Client: The target is a toxin from Hyphomicrobiales, with this sequence: MANRYHKIGLSPLAEADLENIWRYTVENWSIAQAETYHAEIVEAFEGLASGLKIGRPADIRDGYFKYAVGSHVVYYLLRDAEIAIIRILHRRMDVGRHL

The starting nanobody, numbered sequentially along the chain, is: QVQLVETGGGLVQPGGSLRLSCTASGFTFSEYEMRWVRQAPGKGLEWLSGINKGGSSTTYADSVKGRFTISRDNAKNTLYLQMNSLQPDDTAVYFCAARRFYRSDGWLYLDPGPYWGQGTQVTVSS

Predicted complex (target, then binder):
């Protein structure tokens, strides 16, 4: 039996991050690759919410977790059986300047 | 009652084909994005393919691209997965799932709800 998902929210900044990732992927590869990568990132959110994917504590701020998907890192909080996606930053970004 | 029911699984030899169906009831099927995921024995969920509300845009994981085709018939409330060139590592329970986004308090929420099927077993064995 498949696991039951919890509520998943994207902050306004995380939504913008996801849109920018999609746009960048279209510009540098293709619409098809952008759709595939977008789907992989969203499925990572669902895996984190269900507990099938497990992130690690993010050192920069207490209470934050991180999970790598492709070239990006998803930064999130857990609250009341919900997952709050705060940012989706490229692996090479300085986390301190963007959180 | 919200329900997704997968059918069409079974035992097939390597190189064979299967067509899975997922019939929806209890919600407005045409308002939801749909996707196929699978779970192999002892493994986590693996996303395979997705399709938008109208069926005009489809996406695939690299592991199935070129072999699997997702489609939907909104008039019949049914999602399909045509699987060709099946190999032993495609053995898994296959699930369909519905997904909808909504806004609240300036945030974008993903509502997975209880919109998962019970799954259908696919076994590829020589």
């Amino acid at each position: 039996m498949a696991n039951r998902y919890h509520k998943i929210g994207l902050s306004p900044l995380a939504e913008a991050d996801l849109e920018n990732i999609w746009r960048y992927t279209v510009e540098n590869w293709s619409i098809a690759q952008a759709e595939t990568y977008h789907a992989e990132i969203v499925e990572a959110f669902e895996g984190l919410a269900s507990g099938l994917k497990i992130g690690r504590p993010a050192d920069i701020r207490d209470g934050y977790f991180k999970y790598a998907v492709g070239s990006h890192v998803v930064y999130y909080l857990l609250r009341d059986a919900e997952i709050a996606i705060i940012r989706i930053l490229h692996r090479r970004m300085d986390v301190g300047r963007h959180l | 009652q919200v329900q997704l029911v997968e059918t069409g699984g079974g035992l097939v030899q390597p190189g064979g084909s299967l067509r899975l169906s997922c019939t929806a009831s209890g919600f407005t099927f045409s308002e939801y994005e749909m996707r196929w995921v699978r779970q192999a024995p002892g493994k986590g969920l693996e996303w395979l393919s997705g399709i938008n509300k109208g069926g005009s845009s489809t996406t695939y994981a690299d592991s199935v691209k070129g072999r699997f085709t997702i489609s939907r018939d909104n008039a019949k409330n049914t999602l399909y997965l045509q699987m060709n060139s099946l190999q032993p590592d495609d053995t898994a329970v296959y699930f369909c799932a519905a997904r909808r986004f909504y806004r609240s308090d300036g945030w974008l929420y993903l509502d997975p709800g209880p919109y998962w099927g019970q799954g259908t077993q696919v076994t590829v064995s020589s």

Consultant: Every structure and outcome here is a computed prediction, and none rests on a measured affinity.

Client: The first round changes the nanobody's CDR3 with F101Y+S104E+Y109H+L110I. How does it fare?

Consultant: The set is predicted to boost binding and becomes the running best. Where F101 only grazes target V42, Y101 hydrogen-bonds to target H38. S104 has no steady partner, while E104 forms a salt bridge with target K7. H109 keeps the tyrosine's packing against target G9 but not K7. I110 retains the backbone hydrogen bond and packing with target I8, and trades target E46 for the hydrophobic L10, V42 and F45. The pose also shifts, and binder R35 loses its salt bridge to target E46. This round alone cannot assign credit to any one change.

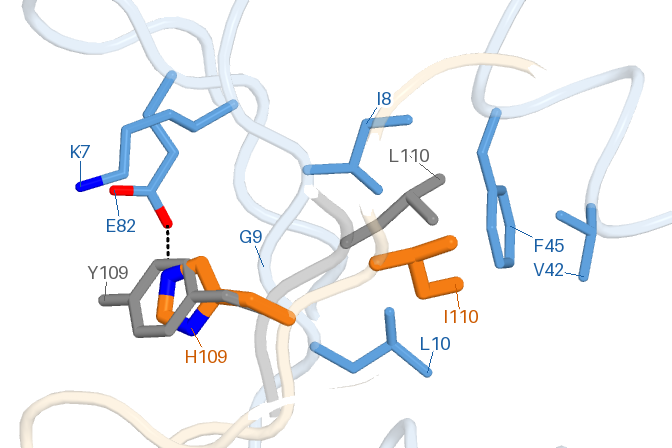
L110I and Y109H are shown near target K7, I8, G9, L10, V42 and F45, with old side chains gray, new ones orange and target residues blue. Dashes in these pictures mark polar contacts in a single prediction; only those that persist from model to model count as bonds in the text.

Client: What does L108F do in the same loop?

Consultant: Predicted binding is much weaker, so L108 stays. The leucine makes a backbone-to-backbone hydrogen bond with target L10 and rests against target E15. With phenylalanine, the nanobody cannot be placed reliably. A rigid ring may fit poorly where the two backbones come so close.

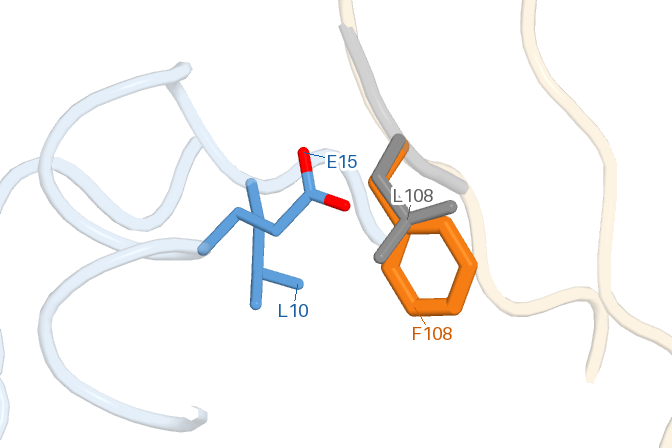
L108F is shown beside target L10 and E15.

Client: And T59I, in CDR2?

Consultant: That is a predicted loss, and it is dropped. T59 lies against target I31 in the running best, whereas I59 merely brushes target E35. The more hydrophobic side chain apparently finds no packing to replace what it gives up.

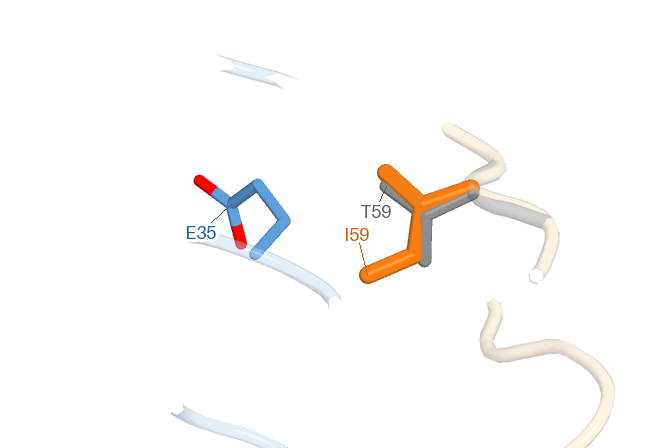
T59I is shown near target E35, with the old binder laid onto the new pose.

Client: What happens with I110L, back to the starting residue?

Consultant: It is predicted to diminish binding sharply, so I110 remains. Leucine keeps the backbone bond and packing with target I8 but loses target L10, V42 and F45. The pose shifts, and binder Y101 loses its hydrogen bond to target H38. Since the two side chains are isomers, shape is the likely cause: isoleucine branches nearer the backbone, which suits an extended strand and may fit this hydrophobic patch better.

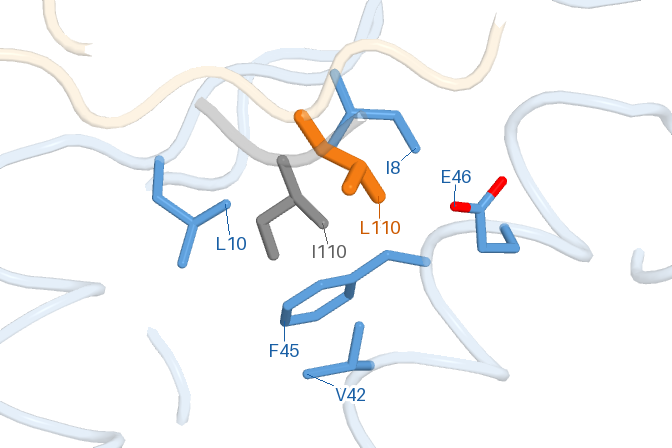
I110L is shown among target I8, L10, V42, F45 and E46.

Client: How about G106L in CDR3?

Consultant: This change is predicted to be harmful and is left out. Both residues only skim target P12, so the added bulk earns little. Meanwhile, binder Y101 and E104 lose their links to target H38 and K7, respectively. Glycine may allow a loop shape that leucine disturbs.

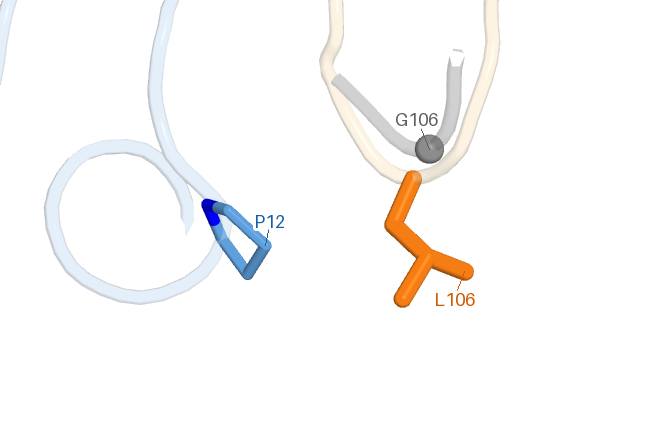
G106L is shown next to target P12.

Client: What comes of Y101F on its own?

Consultant: A large predicted loss, so tyrosine is kept. Y101 hydrogen-bonds to target H38, while F101 has no lasting contact. The residues differ only by a hydroxyl, which suggests that this group helps anchor CDR3 in the current pose.

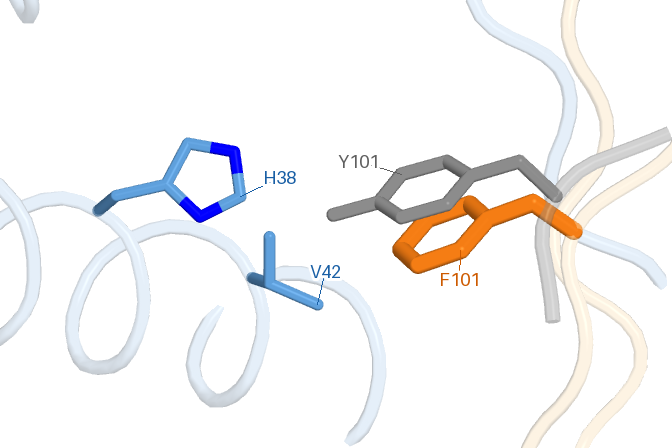
Y101F is shown with target H38 and V42.

Client: The next round combines R99P+E104S+H109Y+G113K, all in CDR3. What is the outcome?

Consultant: Predicted binding is far weaker, and the running best stands. Beforehand, R99 rests on target V42, E104 pairs with target K7, H109 sits against target G9, and G113 grazes target Y5 and E46. The variant has no dependable pose to compare. Proline could constrain the loop and serine removes a charge, but their effects cannot be separated from the rest.

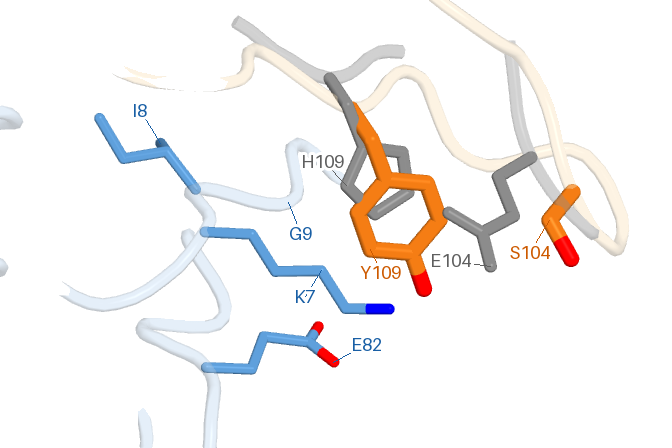
H109Y and E104S are shown near target K7, I8, G9 and E82.

Client: And G54D+L108Y+H109Y+G113K?

Consultant: Together they are predicted to be very harmful, and the set is discarded. G54, in CDR2, has no steady contact to lose, but L108 and H109 lie along the target strand at L10 and G9. No clear arrangement emerges afterward. The ring at binder position 108 recalls L108F, making it a plausible but unproven cause.

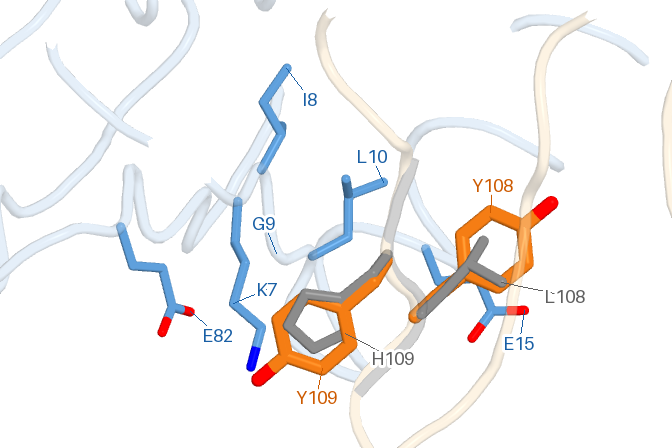
L108Y and H109Y are shown along target K7 to L10, with E15 and E82.

Client: What about H109Q alone?

Consultant: It is predicted to diminish binding greatly, so histidine stays. H109 packs against target G9, whereas glutamine only brushes target K7, I8 and G9. The bond from binder Y101 to target H38 also disappears. Glycine leaves the target backbone exposed, and a compact, flat ring may cover it better than a flexible amide does.

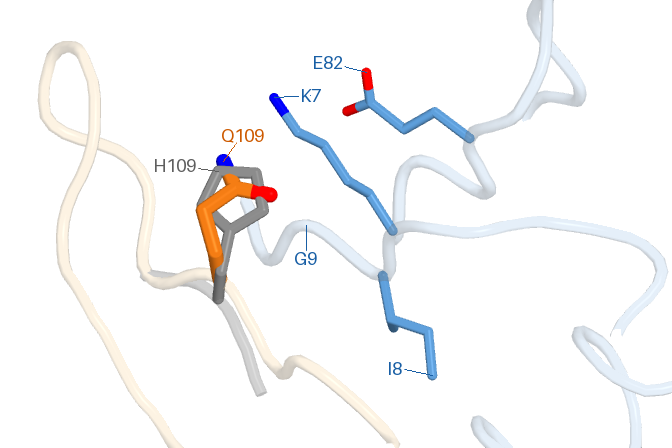
H109Q is shown beside target K7, I8, G9 and E82.

Client: How does Y101F+L108Y+H109Y+G113K compare?

Consultant: It brings a large predicted loss and is not carried forward. The hydroxyl that bonds to target H38 is removed, and the residues lying against target E15 and G9 are enlarged. The resulting placement is too uncertain to read contacts from. Y101F is already costly alone, though the other changes may contribute.

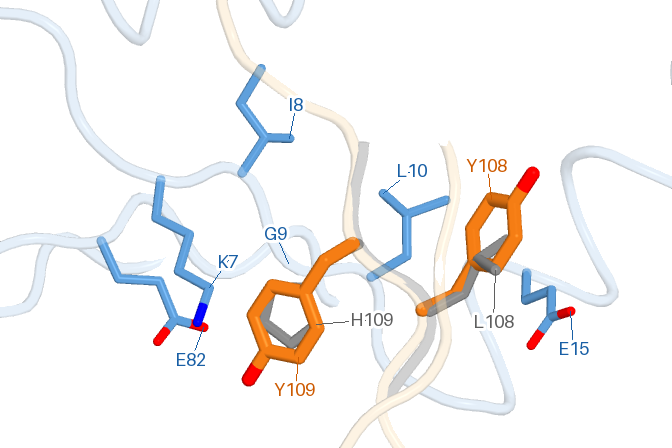
H109Y and L108Y are shown with target K7 to L10, E15 and E82.

Client: What does G54D do by itself?

Consultant: It is predicted to be helpful, and D54 joins the running best. Neither glycine nor aspartate at this CDR2 position holds a steady contact with the target, so the contacts do not explain the gain. Its earlier appearance in a losing set shows how a combination can hide a useful change.

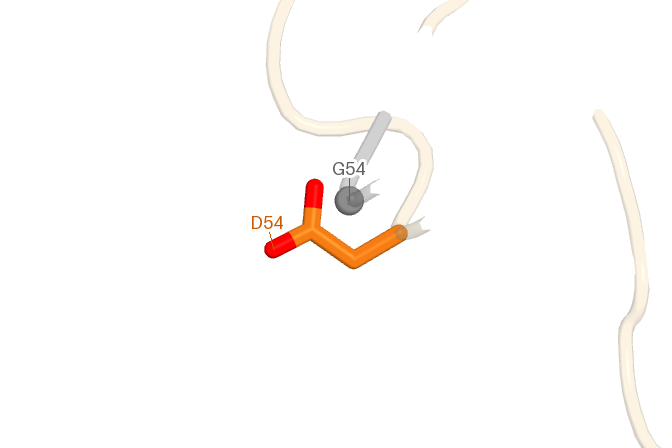
G54D is shown, with no target residue close enough to be drawn.

Client: On that design, what is the effect of L108D?

Consultant: Predicted binding is much weaker, and leucine is retained. L108 bonds to the backbone of target L10 and leans on target E15, while the aspartate variant has no reliable pose. Aspartate offers less nonpolar surface and would put a negative charge near that glutamate, so lost packing and repulsion are both plausible.

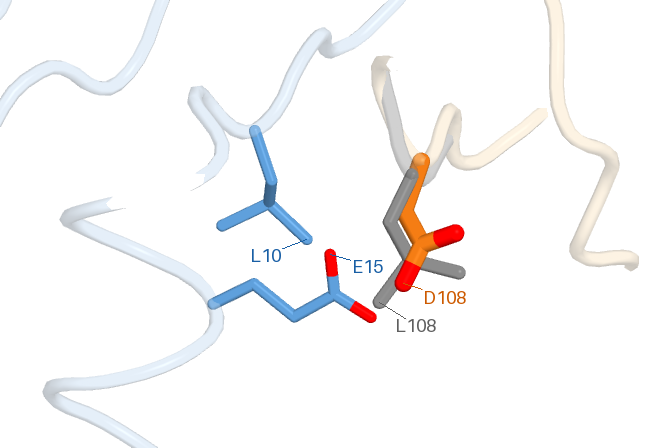
L108D is shown near target L10 and E15.

Client: And R35Y+Y102D+L108N+I110S, spanning CDR1 and CDR3?

Consultant: This set is predicted to be strongly harmful, leaving the running best as it is. R35 and Y102 make only glancing contact with target A39 and K7, respectively, but L108 and I110 pair with the target strand, and I110 reaches target V42 and F45. The variant cannot be positioned with confidence. Polar residues at 108 and 110 probably give up nonpolar packing, although neither change is isolated.

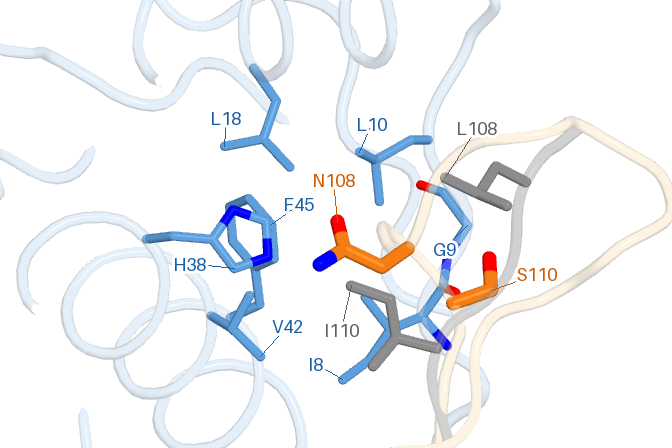
L108N and I110S are shown near target I8, L10, V42 and F45, with the variant laid onto the earlier design's pose.

Client: What about R99G, near the beginning of CDR3?

Consultant: Predicted binding is stronger, and this becomes the running best. By now R99 only skims target H38, A39 and V42, and glycine has no steady contact at all. The pose shifts: framework residues V37 and L45 settle against target Y5, and binder R35 regains its salt bridge to target E46, while binder W47 leaves target I31, A32 and E35. Removing a long, loosely engaged side chain may let the nanobody seat differently. The salt bridge alone is a doubtful explanation, since it also returns in several losing variants.

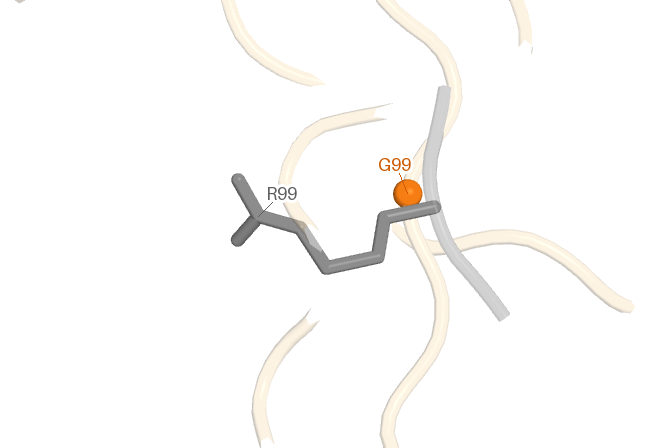
R99G is shown with the old binder laid onto the new pose and no target residue near enough to be drawn.

Client: How does R35S+R103N+W107L+L108T turn out?

Consultant: The predicted loss is large, so none of it is kept. In the running best, R35 and R103 form salt bridges with target E46 and E15, respectively. W107 spreads over target G9 to P12, A84 and I86, and L108 lies against target L10 and E15. No trustworthy pose remains, perhaps because both charges and the broad ring go at once.

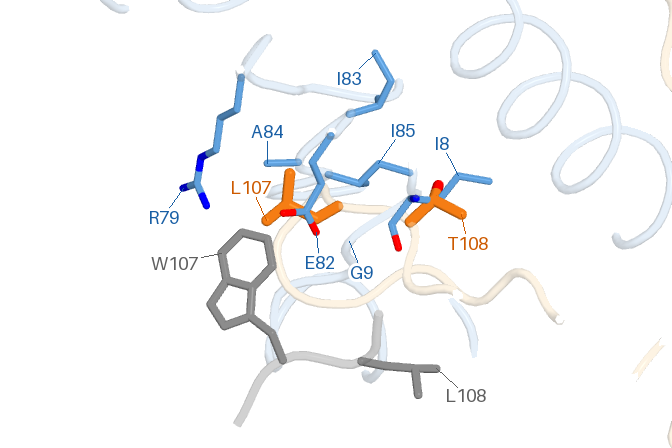
W107L and L108T are shown near target I8, G9, E82 and A84, with the variant laid onto the earlier design's pose.

Client: What about R35T+R103K+W107V+P112T?

Consultant: It is predicted to diminish binding severely and is set aside. Lysine preserves the charge that faces target E15, but T35 cannot form a salt bridge with target E46, and valine is much smaller than W107. The proline resting on target Y5, H6 and K7 is replaced too. With the new pose unresolved, no single change can be blamed.

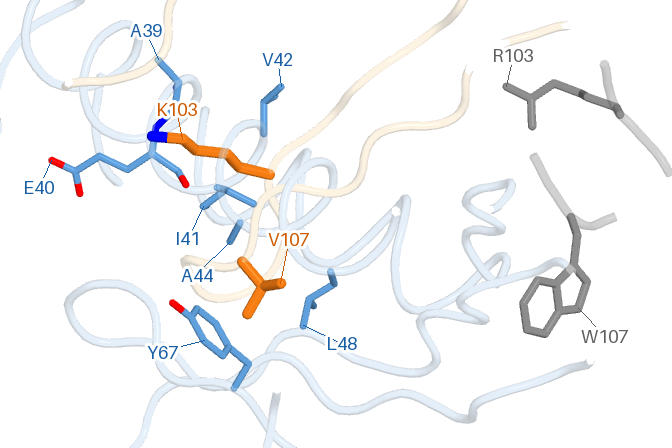
W107V and R103K are shown near target A39, E40, I41 and V42, with the variant laid onto the earlier design's pose.

Client: And R35T+H109A+I110M+P112Q?

Consultant: Predicted binding is far weaker, and the running best holds. In its pose, R35 pairs with target E46, H109 hydrogen-bonds to target E82, and I110 and P112 follow the target from Y5 to I8. The variant gives no convincing placement. Losing those polar links while making the loop more flexible could account for that.

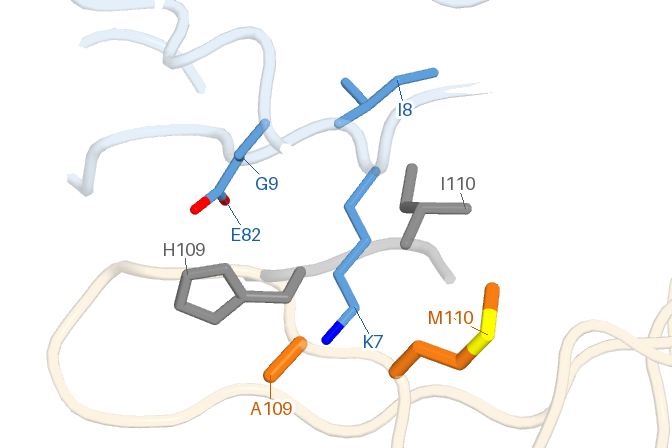
I110M and H109A are shown near target K7, I8, G9 and E82, with the variant laid onto the earlier design's pose.

Client: Which design ranks highest overall?

Consultant: The one carrying G54D+R99G+F101Y+S104E+Y109H+L110I. Its predicted binding is much stronger than the starting nanobody's, and its interface is modelled with confidence. Its sequence is: QVQLVETGGGLVQPGGSLRLSCTASGFTFSEYEMRWVRQAPGKGLEWLSGINKDGSSTTYADSVKGRFTISRDNAKNTLYLQMNSLQPDDTAVYFCAAGRYYREDGWLHIDPGPYWGQGTQVTVSS

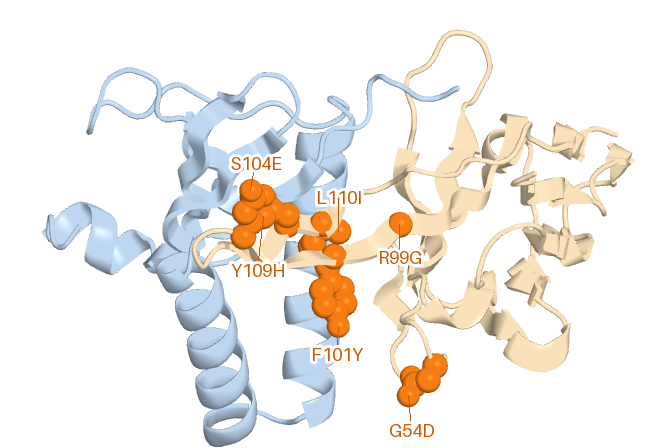
The whole final complex is shown with the target pale blue, the binder pale orange and the side chains that differ from the start as orange spheres.

Client: So what does this target want from a binder?

Consultant: The predictions favor a CDR3 that pairs with the target strand, with binder L108 and I110 bonding to the backbone of target L10 and I8. Single changes favor leucine over phenylalanine or aspartate at 108, histidine over glutamine at 109, and isoleucine over leucine at 110. They also favor tyrosine over phenylalanine at 101, although its bond to target H38 is not among the final contacts.

Around that core, binder W107 supplies a broad aromatic surface, P112 rests on target Y5 to K7, and binder R35 and R103 offer positive charges to target E46 and E15. These four are changed only in combinations, so their individual worth is inferred. The framework adds nonpolar packing, with V37, L45 and W116 on target Y5, and binder W47 on the target helix at V42, E43 and E46.

Elsewhere in the binder, the predictions favor glycine at 99 and aspartate at 54, though neither holds the target directly. They argue against leucine at 106, isoleucine at 59, and combinations that strip away the salt bridges and the loop's packing together.